Scientist: The target is a bacterial DNA-binding protein of the HU family: MNKAEVIEAVARNLGSSRAEAERALGAVTDAISEGLMKDHDVAILGFGTFRRSVRKARTGINPATKEKIQIPESVGVTFRAGKALKDRL

The starting design is a 63-residue minibinder: MSEEEEERVFDVMDQAAYYFANWREHGMTSDEAYKEMLEFGKEELEDEEALEMFREFLEELRQ

Predicted starting complex, target first:
Amino acid sequence: MNKAEVIEAVARNLGSSRAEAERALGAVTDAISEGLMKDHDVAILGFGTFRRSVRKARTGINPATKEKIQIPESVGVTFRAGKALKDRL
Amino acid sequence: MSEEEEERVFDVMDQAAYYFANWREHGMTSDEAYKEMLEFGKEELEDEEALEMFREFLEELRQ
């Protein structure tokens, strides 16, 4: 299911126009992004928790070539489904 | 395991997947990357249940 299909589903669920559903979806994703920037996590009870994580820099060595492999620091975002969501699946 | 340890194991899994993919891109074999990530998990996790979840996750990455 892509973004356009999600928007159509939101329109159906709200009984709204597609334009209104698109705005609603954007508002939700903007709020989640903002919460991850400010508080490092966004918990939606009954759905799940989005969490910002830090993927620390790490060095490995290829045992065959003896070359160092440097992996830079990175930001990850994870989602953990809550019980209520899992139970619906 | 506690909610705190559960959150930690998912964070460690995310990091491990990131490192695994990068090392594979740079020519490390799946078996070599698996061994490195197994040691990483032991460094980061203390709970036996968390370590078992992590090992199962690593096996899926190796395939």

What is the site like?

Colleague: It lies mainly along the target's strands and loops from Arg51 to Arg80, plus Lys86 in a helix, and mixes basic side chains with hydrophobic ones such as Ile69 and Ile71. Every structure and binding outcome here is computed, with nothing measured. The starting design has no reliable placement on the target. Each round modifies the incumbent, the best design so far.

Scientist: What does G27V, in a binder loop, do?

Colleague: It is predicted to impair binding. Neither version docks convincingly, so contacts cannot explain why. Gly27 stays.

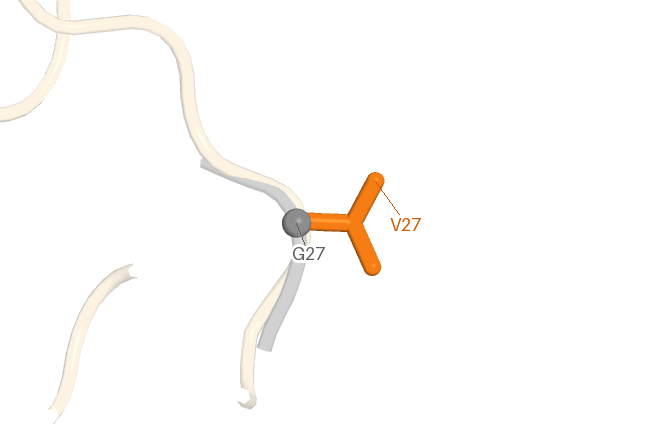
G27V, with the old binder laid onto the new pose and no target residue near enough to draw; close-ups show old side chains in gray, new ones in orange and target residues in blue. Dashes in these pictures mark polar contacts in a single prediction; some don't hold up in repeat predictions, and the text doesn't count them.

Scientist: And E7A with W23Y, both in the binder's first helix?

Colleague: Predicted affinity increases greatly, and this becomes the incumbent. A defined complex emerges, in which Tyr23 hydrogen-bonds to the target's Arg58 and rests against its Gly60, Ile69 and Ile71. Ala7 only grazes target Arg80. Tyrosine suits a patch with both greasy and polar parts, though this round cannot divide the credit.

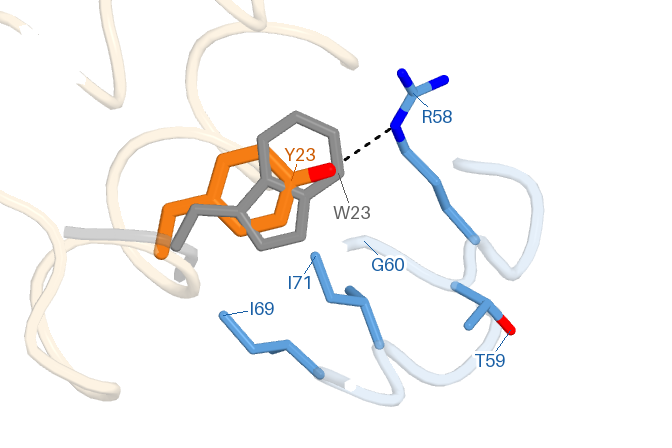
W23Y beside target Arg58, Thr59, Gly60, Ile69 and Ile71.

Scientist: What about Y23I?

Colleague: It is predicted to bind far worse. Isoleucine loses the hydrogen bond and keeps just a faint touch on target Ile71. The binder's Met28 and Glu32 also slip off the target's Ile69 and Pro63. Hydrophobicity alone seems insufficient without the ring's reach and the hydroxyl, so Tyr23 stays.

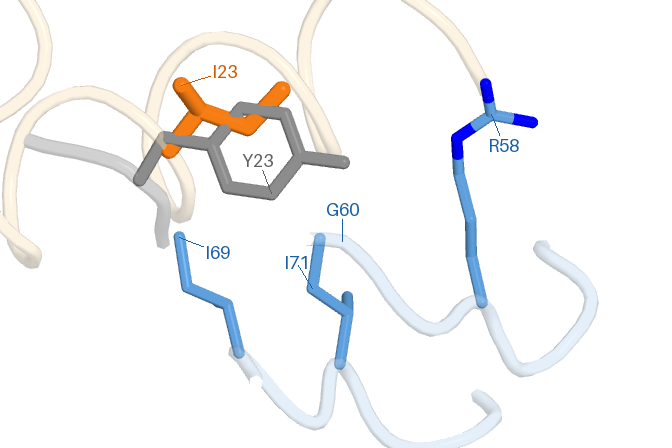
Y23I with target Arg58, Gly60, Ile69 and Ile71.

Scientist: How does F10L, earlier in that helix, fare?

Colleague: It is predicted to improve binding and is kept. Phe10 lies against target Arg80, whereas Leu10 meets both Thr78 and Arg80, and the binder's Glu3 now nestles against Arg80 too. The smaller, flexible side chain may fit the strand better, even though binder Asp11 loses its packing with target Arg51, and binder Asp14 its hydrogen bond to target Ser53.

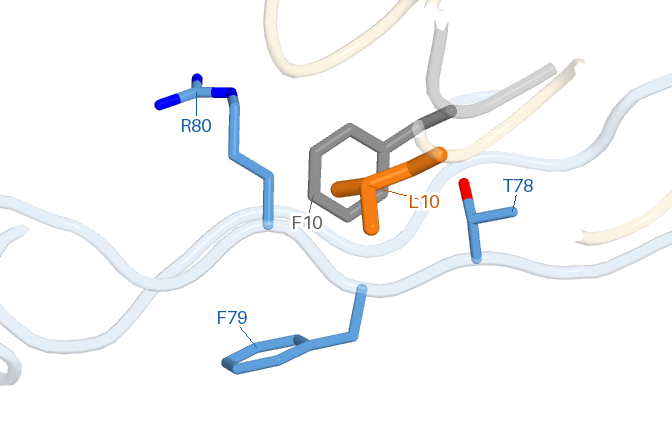
F10L with target Thr78, Phe79 and Arg80.

Scientist: What happens with N22F, also in the first helix?

Colleague: It is predicted to be tolerated, with no real gain. Asn22 touches target Ile71, and phenylalanine adds Ile69 and Pro72. A wider contact need not mean a better design, and the incumbent stands.

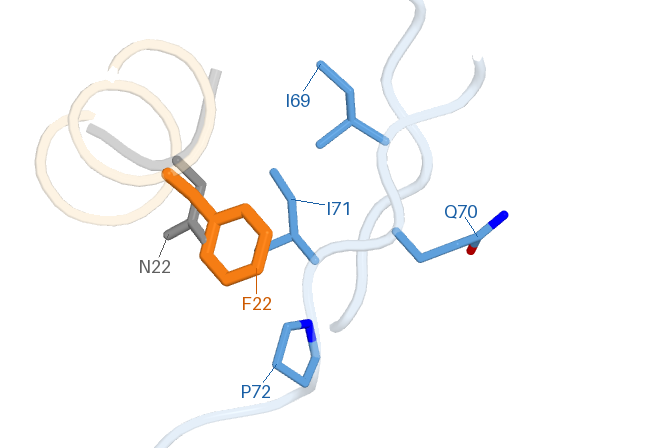
N22F with target Ile69, Gln70, Ile71 and Pro72.

Scientist: Suppose E6D is combined with F40L, in the binder's second helix?

Colleague: That makes a poorer predicted binder. Glu6 leans on target Arg80 and forms a salt bridge with Lys86, but the shorter aspartate scarcely reaches either. Leucine likewise gives up most of Phe40's contact with target Arg58, and binder Glu3 loses its packing with Arg80. Lost reach at either position could be responsible, and neither change is kept.

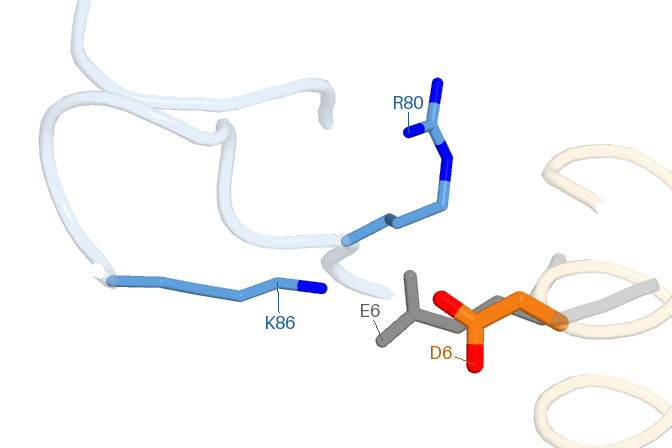
E6D with target Arg80 and Lys86.

Scientist: And E3D, near the binder's N-terminus?

Colleague: Predicted affinity is essentially unchanged. Aspartate preserves both the packing and the salt bridge with target Arg80, so either acid appears to serve. The incumbent keeps Glu3.

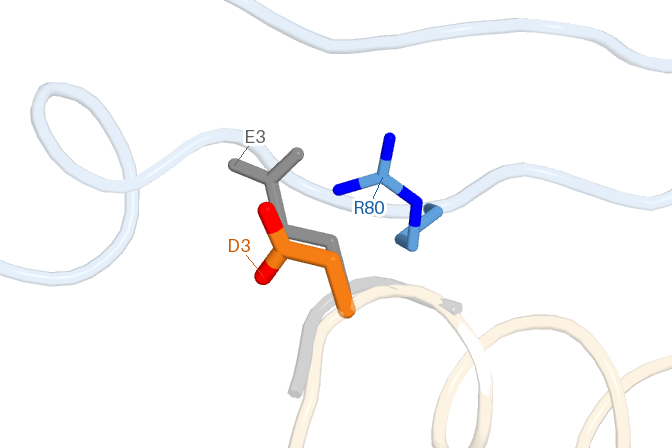
E3D with target Arg80.

Scientist: What about Y23H together with M28Q, in the binder's loop?

Colleague: The pair is predicted to be very damaging and is discarded. No dependable complex remains. In the incumbent, Tyr23 bridges the target's Arg58 and its isoleucines, while Met28 lies across target Asn62, Pro63 and Ile69. Both replacements are more polar, which may suit that largely nonpolar surface poorly.

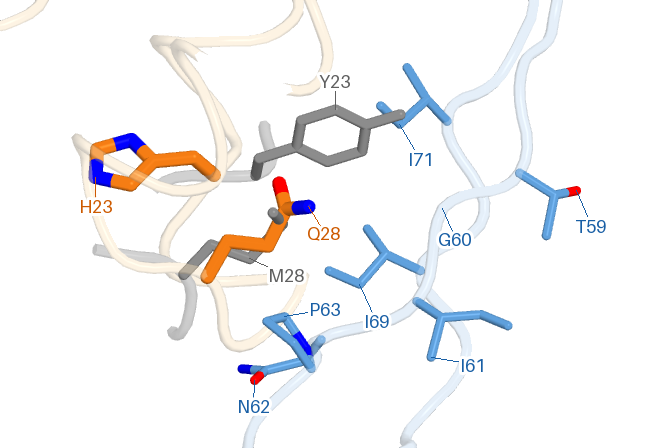
Y23H and M28Q laid onto the earlier design's pose, with target Thr59 to Pro63, Ile69 and Ile71.

Scientist: How does Y18I, midway along the first helix, turn out?

Colleague: Predicted affinity decreases sharply. Tyr18 spans the target's Arg55, Ile71 and Ser74 and hydrogen-bonds to the backbone of its Pro72. Isoleucine retains only Arg55, presumably because it is shorter and has no hydroxyl. Tyr18 stays.

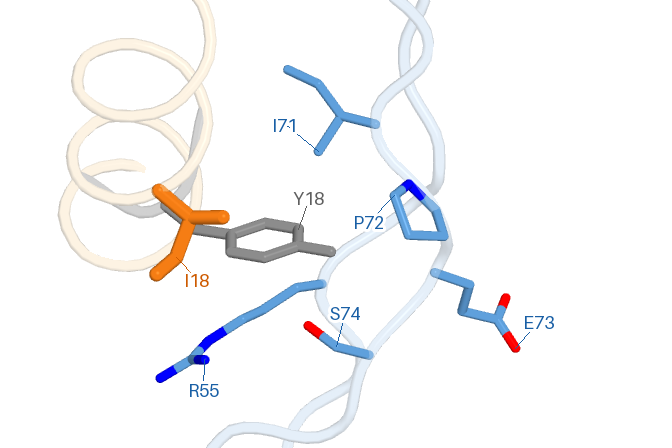
Y18I with target Arg55, Ile71, Pro72, Glu73 and Ser74.

Scientist: And Y23N with H26L, at the end of that helix?

Colleague: This design is predicted to bind much worse and is dropped. Asn23 loses the bond to target Arg58 and merely skims Ile69 and Ile71. Leu26 still meets target Ile69, but His26's backbone hydrogen bond to Asn62 is gone. Binder Asp14 regains its bond to target Ser53. Losing the tyrosine is a plausible cause, given Y23I, though H26L may contribute.

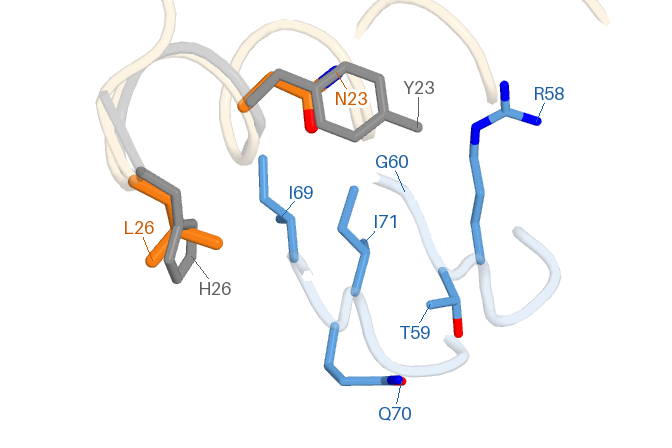
Y23N and H26L with target Arg58 to Gly60 and Ile69 to Ile71.

Scientist: What do H26N and M28L do together?

Colleague: They are predicted to be tolerated, without displacing the incumbent. Asn26 reproduces the histidine's backbone bond to target Asn62 and its contact with Ile69. Leu28 lets go of Ile69 but still covers the target's Asn62 and Pro63, so another hydrophobic side chain seems adequate there.

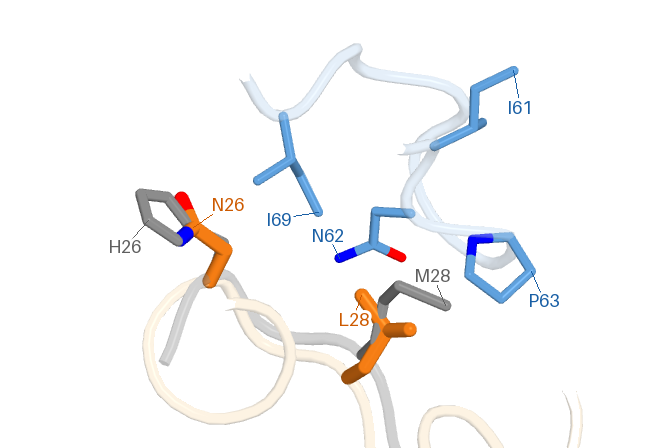
H26N and M28L with target Ile61, Asn62, Pro63 and Ile69.

Scientist: What if the first helix takes E6K and L10K?

Colleague: That is predicted to impair binding severely, so the incumbent stays. The binder no longer settles into a credible position. Lysines replace the acid paired with target Lys86 and the leucine lying against target Thr78 and Arg80. Repulsion from this basic patch is a likely explanation.

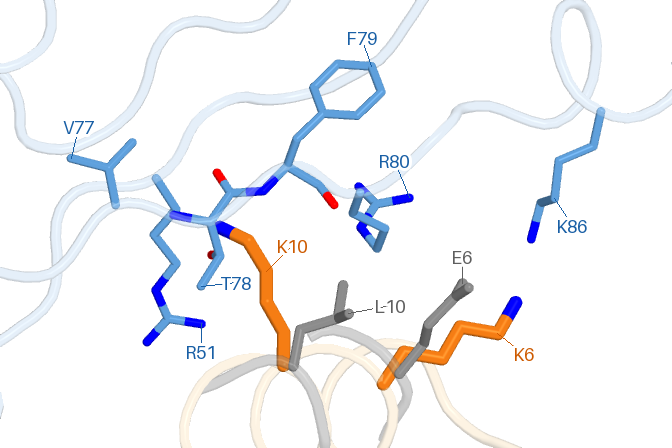
E6K and L10K laid onto the earlier design's pose, with target Arg51, Val77 to Arg80, and Lys86.

Scientist: And E6L with L10F?

Colleague: Predicted affinity decreases, and both are rejected. Leu6 still touches target Arg80 but cannot form a salt bridge with Lys86, and Phe10 gives up target Thr78. Binder Glu3 loses its packing with Arg80, while binder Asp14 recovers its bond to target Ser53. This undoes the helpful F10L, so the cost of E6L itself is unclear.

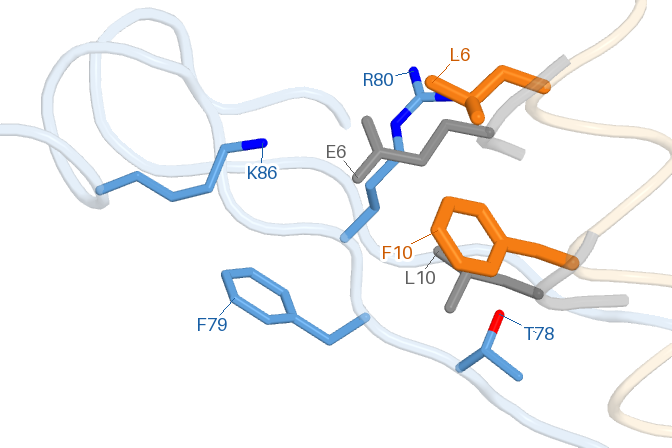
E6L and L10F with target Thr78, Phe79, Arg80 and Lys86.

Scientist: How about D14E and N22A, both in the first helix?

Colleague: The result is a much poorer predicted binder and is not kept. Glu14 maintains the salt bridge to target Arg55 and contact with Thr78, adding Gly76, while Ala22 still meets target Ile71. Elsewhere, binder Tyr18 loses its bond to target Pro72 and binder Tyr19 shifts from target Lys56 toward Arg55. Yet binder Tyr23 and Glu43 gain polar links to target Thr59 and Arg58, respectively, so the contacts do not readily explain the drop.

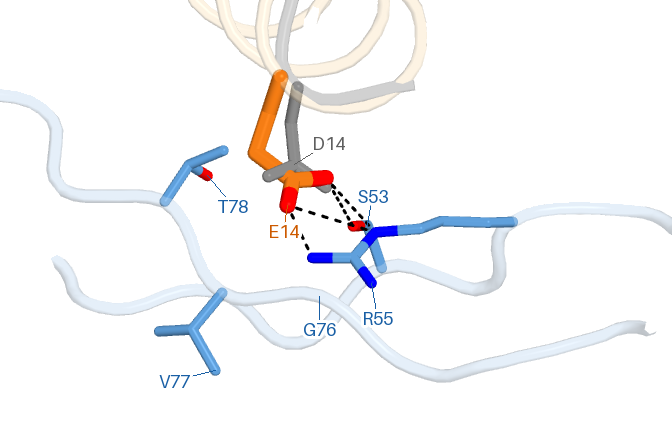
D14E with target Ser53, Arg55, Gly76, Val77 and Thr78.

Scientist: What does E32A do in the second helix?

Colleague: It is predicted to be neutral. Alanine touches target Pro63 as glutamate does, although binder Met28 loses target Ile69. The charge looks dispensable, but with no gain Glu32 remains.

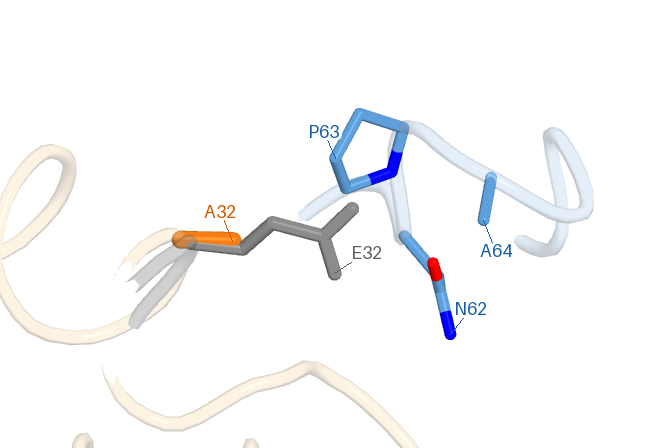
E32A with target Asn62, Pro63 and Ala64.

Scientist: And E3W with Q15Y, in the first helix?

Colleague: They are predicted to be highly damaging and are set aside. The model finds no trustworthy docking. The changes remove Glu3's salt bridge with target Arg80 and put a bulky ring where Gln15 lies against target Arg55. Lost charge or crowding could be to blame.

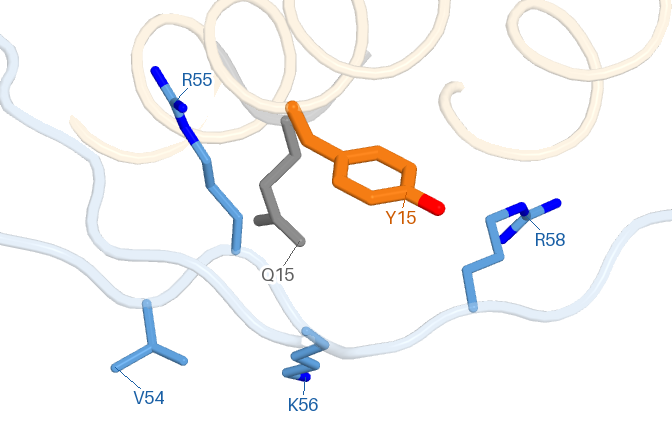
Q15Y laid onto the earlier design's pose, with target Val54, Arg55, Lys56 and Arg58.

Scientist: What about M28Q with F40D?

Colleague: That variant is predicted to bind far worse, and the incumbent holds. Again there is no well-defined complex. Polar groups replace the methionine against target Pro63 and the phenylalanine against target Arg58, so offering that arginine an acid is not enough in this pair. Both designs containing M28Q fare badly, but neither isolates it.

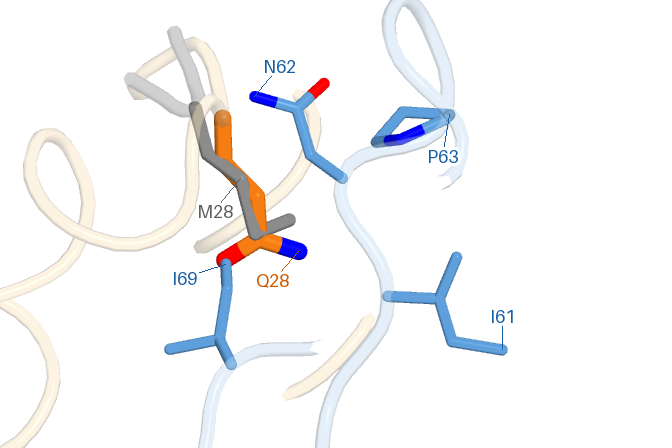
M28Q laid onto the earlier design's pose, with target Ile61, Asn62, Pro63 and Ile69.

Scientist: How do A7D and D11I, a helical turn apart, fare?

Colleague: They are predicted to be advantageous and give a new incumbent. Ala7 hardly reaches the target's Arg51 and Arg80, whereas Asp7 forms salt bridges with both. Ile11 surrenders Asp11's bridge to Arg51 and sits against target Ser53. Binder Gln15 gains a hydrogen bond to the backbone of target Val54, while binder Tyr19 loses its packing with target Lys56. The acid may be better placed at position 7, though the gain belongs to the pair.

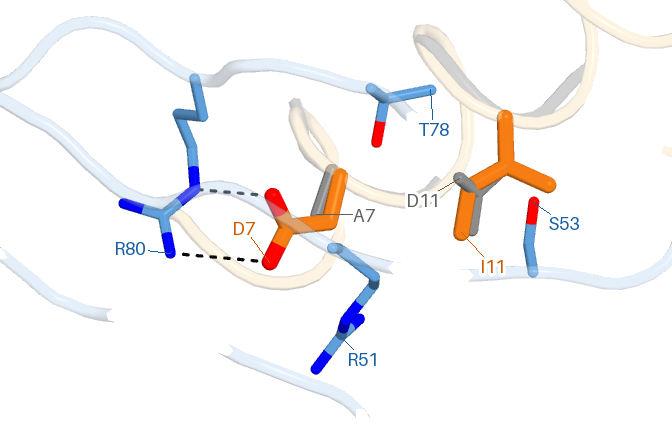
A7D and D11I with target Arg51, Ser53, Thr78 and Arg80.

Scientist: And E6Y with the loop change G27N?

Colleague: Predicted affinity decreases steeply, and neither is adopted. Tyr6 keeps contact with target Arg80 but forfeits the salt bridge to Lys86. Asn27 makes a backbone hydrogen bond to target Asn62, which glycine only brushes. The lost charge pair may matter, as may the loop's loss of glycine flexibility.

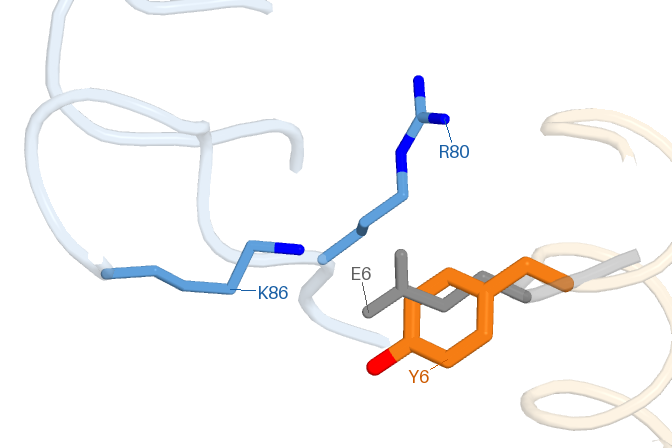
E6Y with target Arg80 and Lys86.

Scientist: Which design comes out best overall?

Colleague: The one carrying E7D, F10L, D11I and W23Y, which docks with confidence and is predicted to bind far better than the start: MSEEEEDRVLIVMDQAAYYFANYREHGMTSDEAYKEMLEFGKEELEDEEALEMFREFLEELRQ

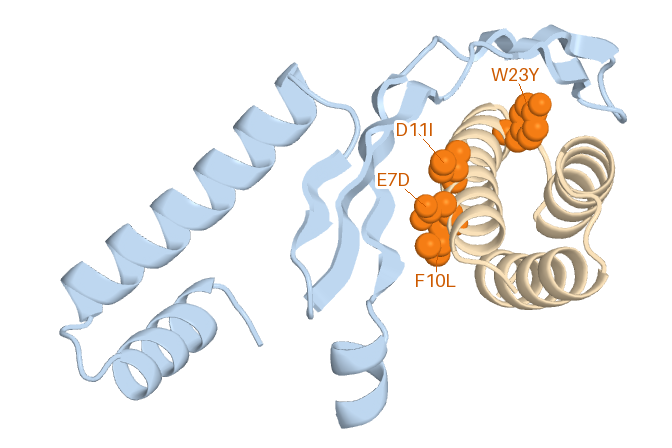
The final complex, with the target in pale blue, the binder in pale orange and side chains that differ from the start as orange spheres.

Scientist: So what does this target want from a binder?

Colleague: The predictions favor a helix with an acidic beginning and tyrosines further along. Binder Glu3, Glu6, Asp7 and Asp14 pair with the target's Arg51, Arg55, Arg80 and Lys86, while Leu10 and Ile11 supply aliphatic packing between them. Binder Tyr18 and Tyr23 have the clearest support, each combining a ring against target Ile71 with a hydrogen bond. Binder Tyr19, Glu36 and Phe40 gather around target Arg58, and a hydrophobic residue at binder position 28 covers target Pro63. Positions 3, 22, 26 and 32 allow some variation.

The predictions argue against isoleucine in place of Tyr18 or Tyr23. Less certainly, since the evidence comes from paired changes, they disfavor lysines facing the basic patch, replacing Glu6 or Gly27, bulky rings at positions 3 and 15, and polar residues at 28 and 40.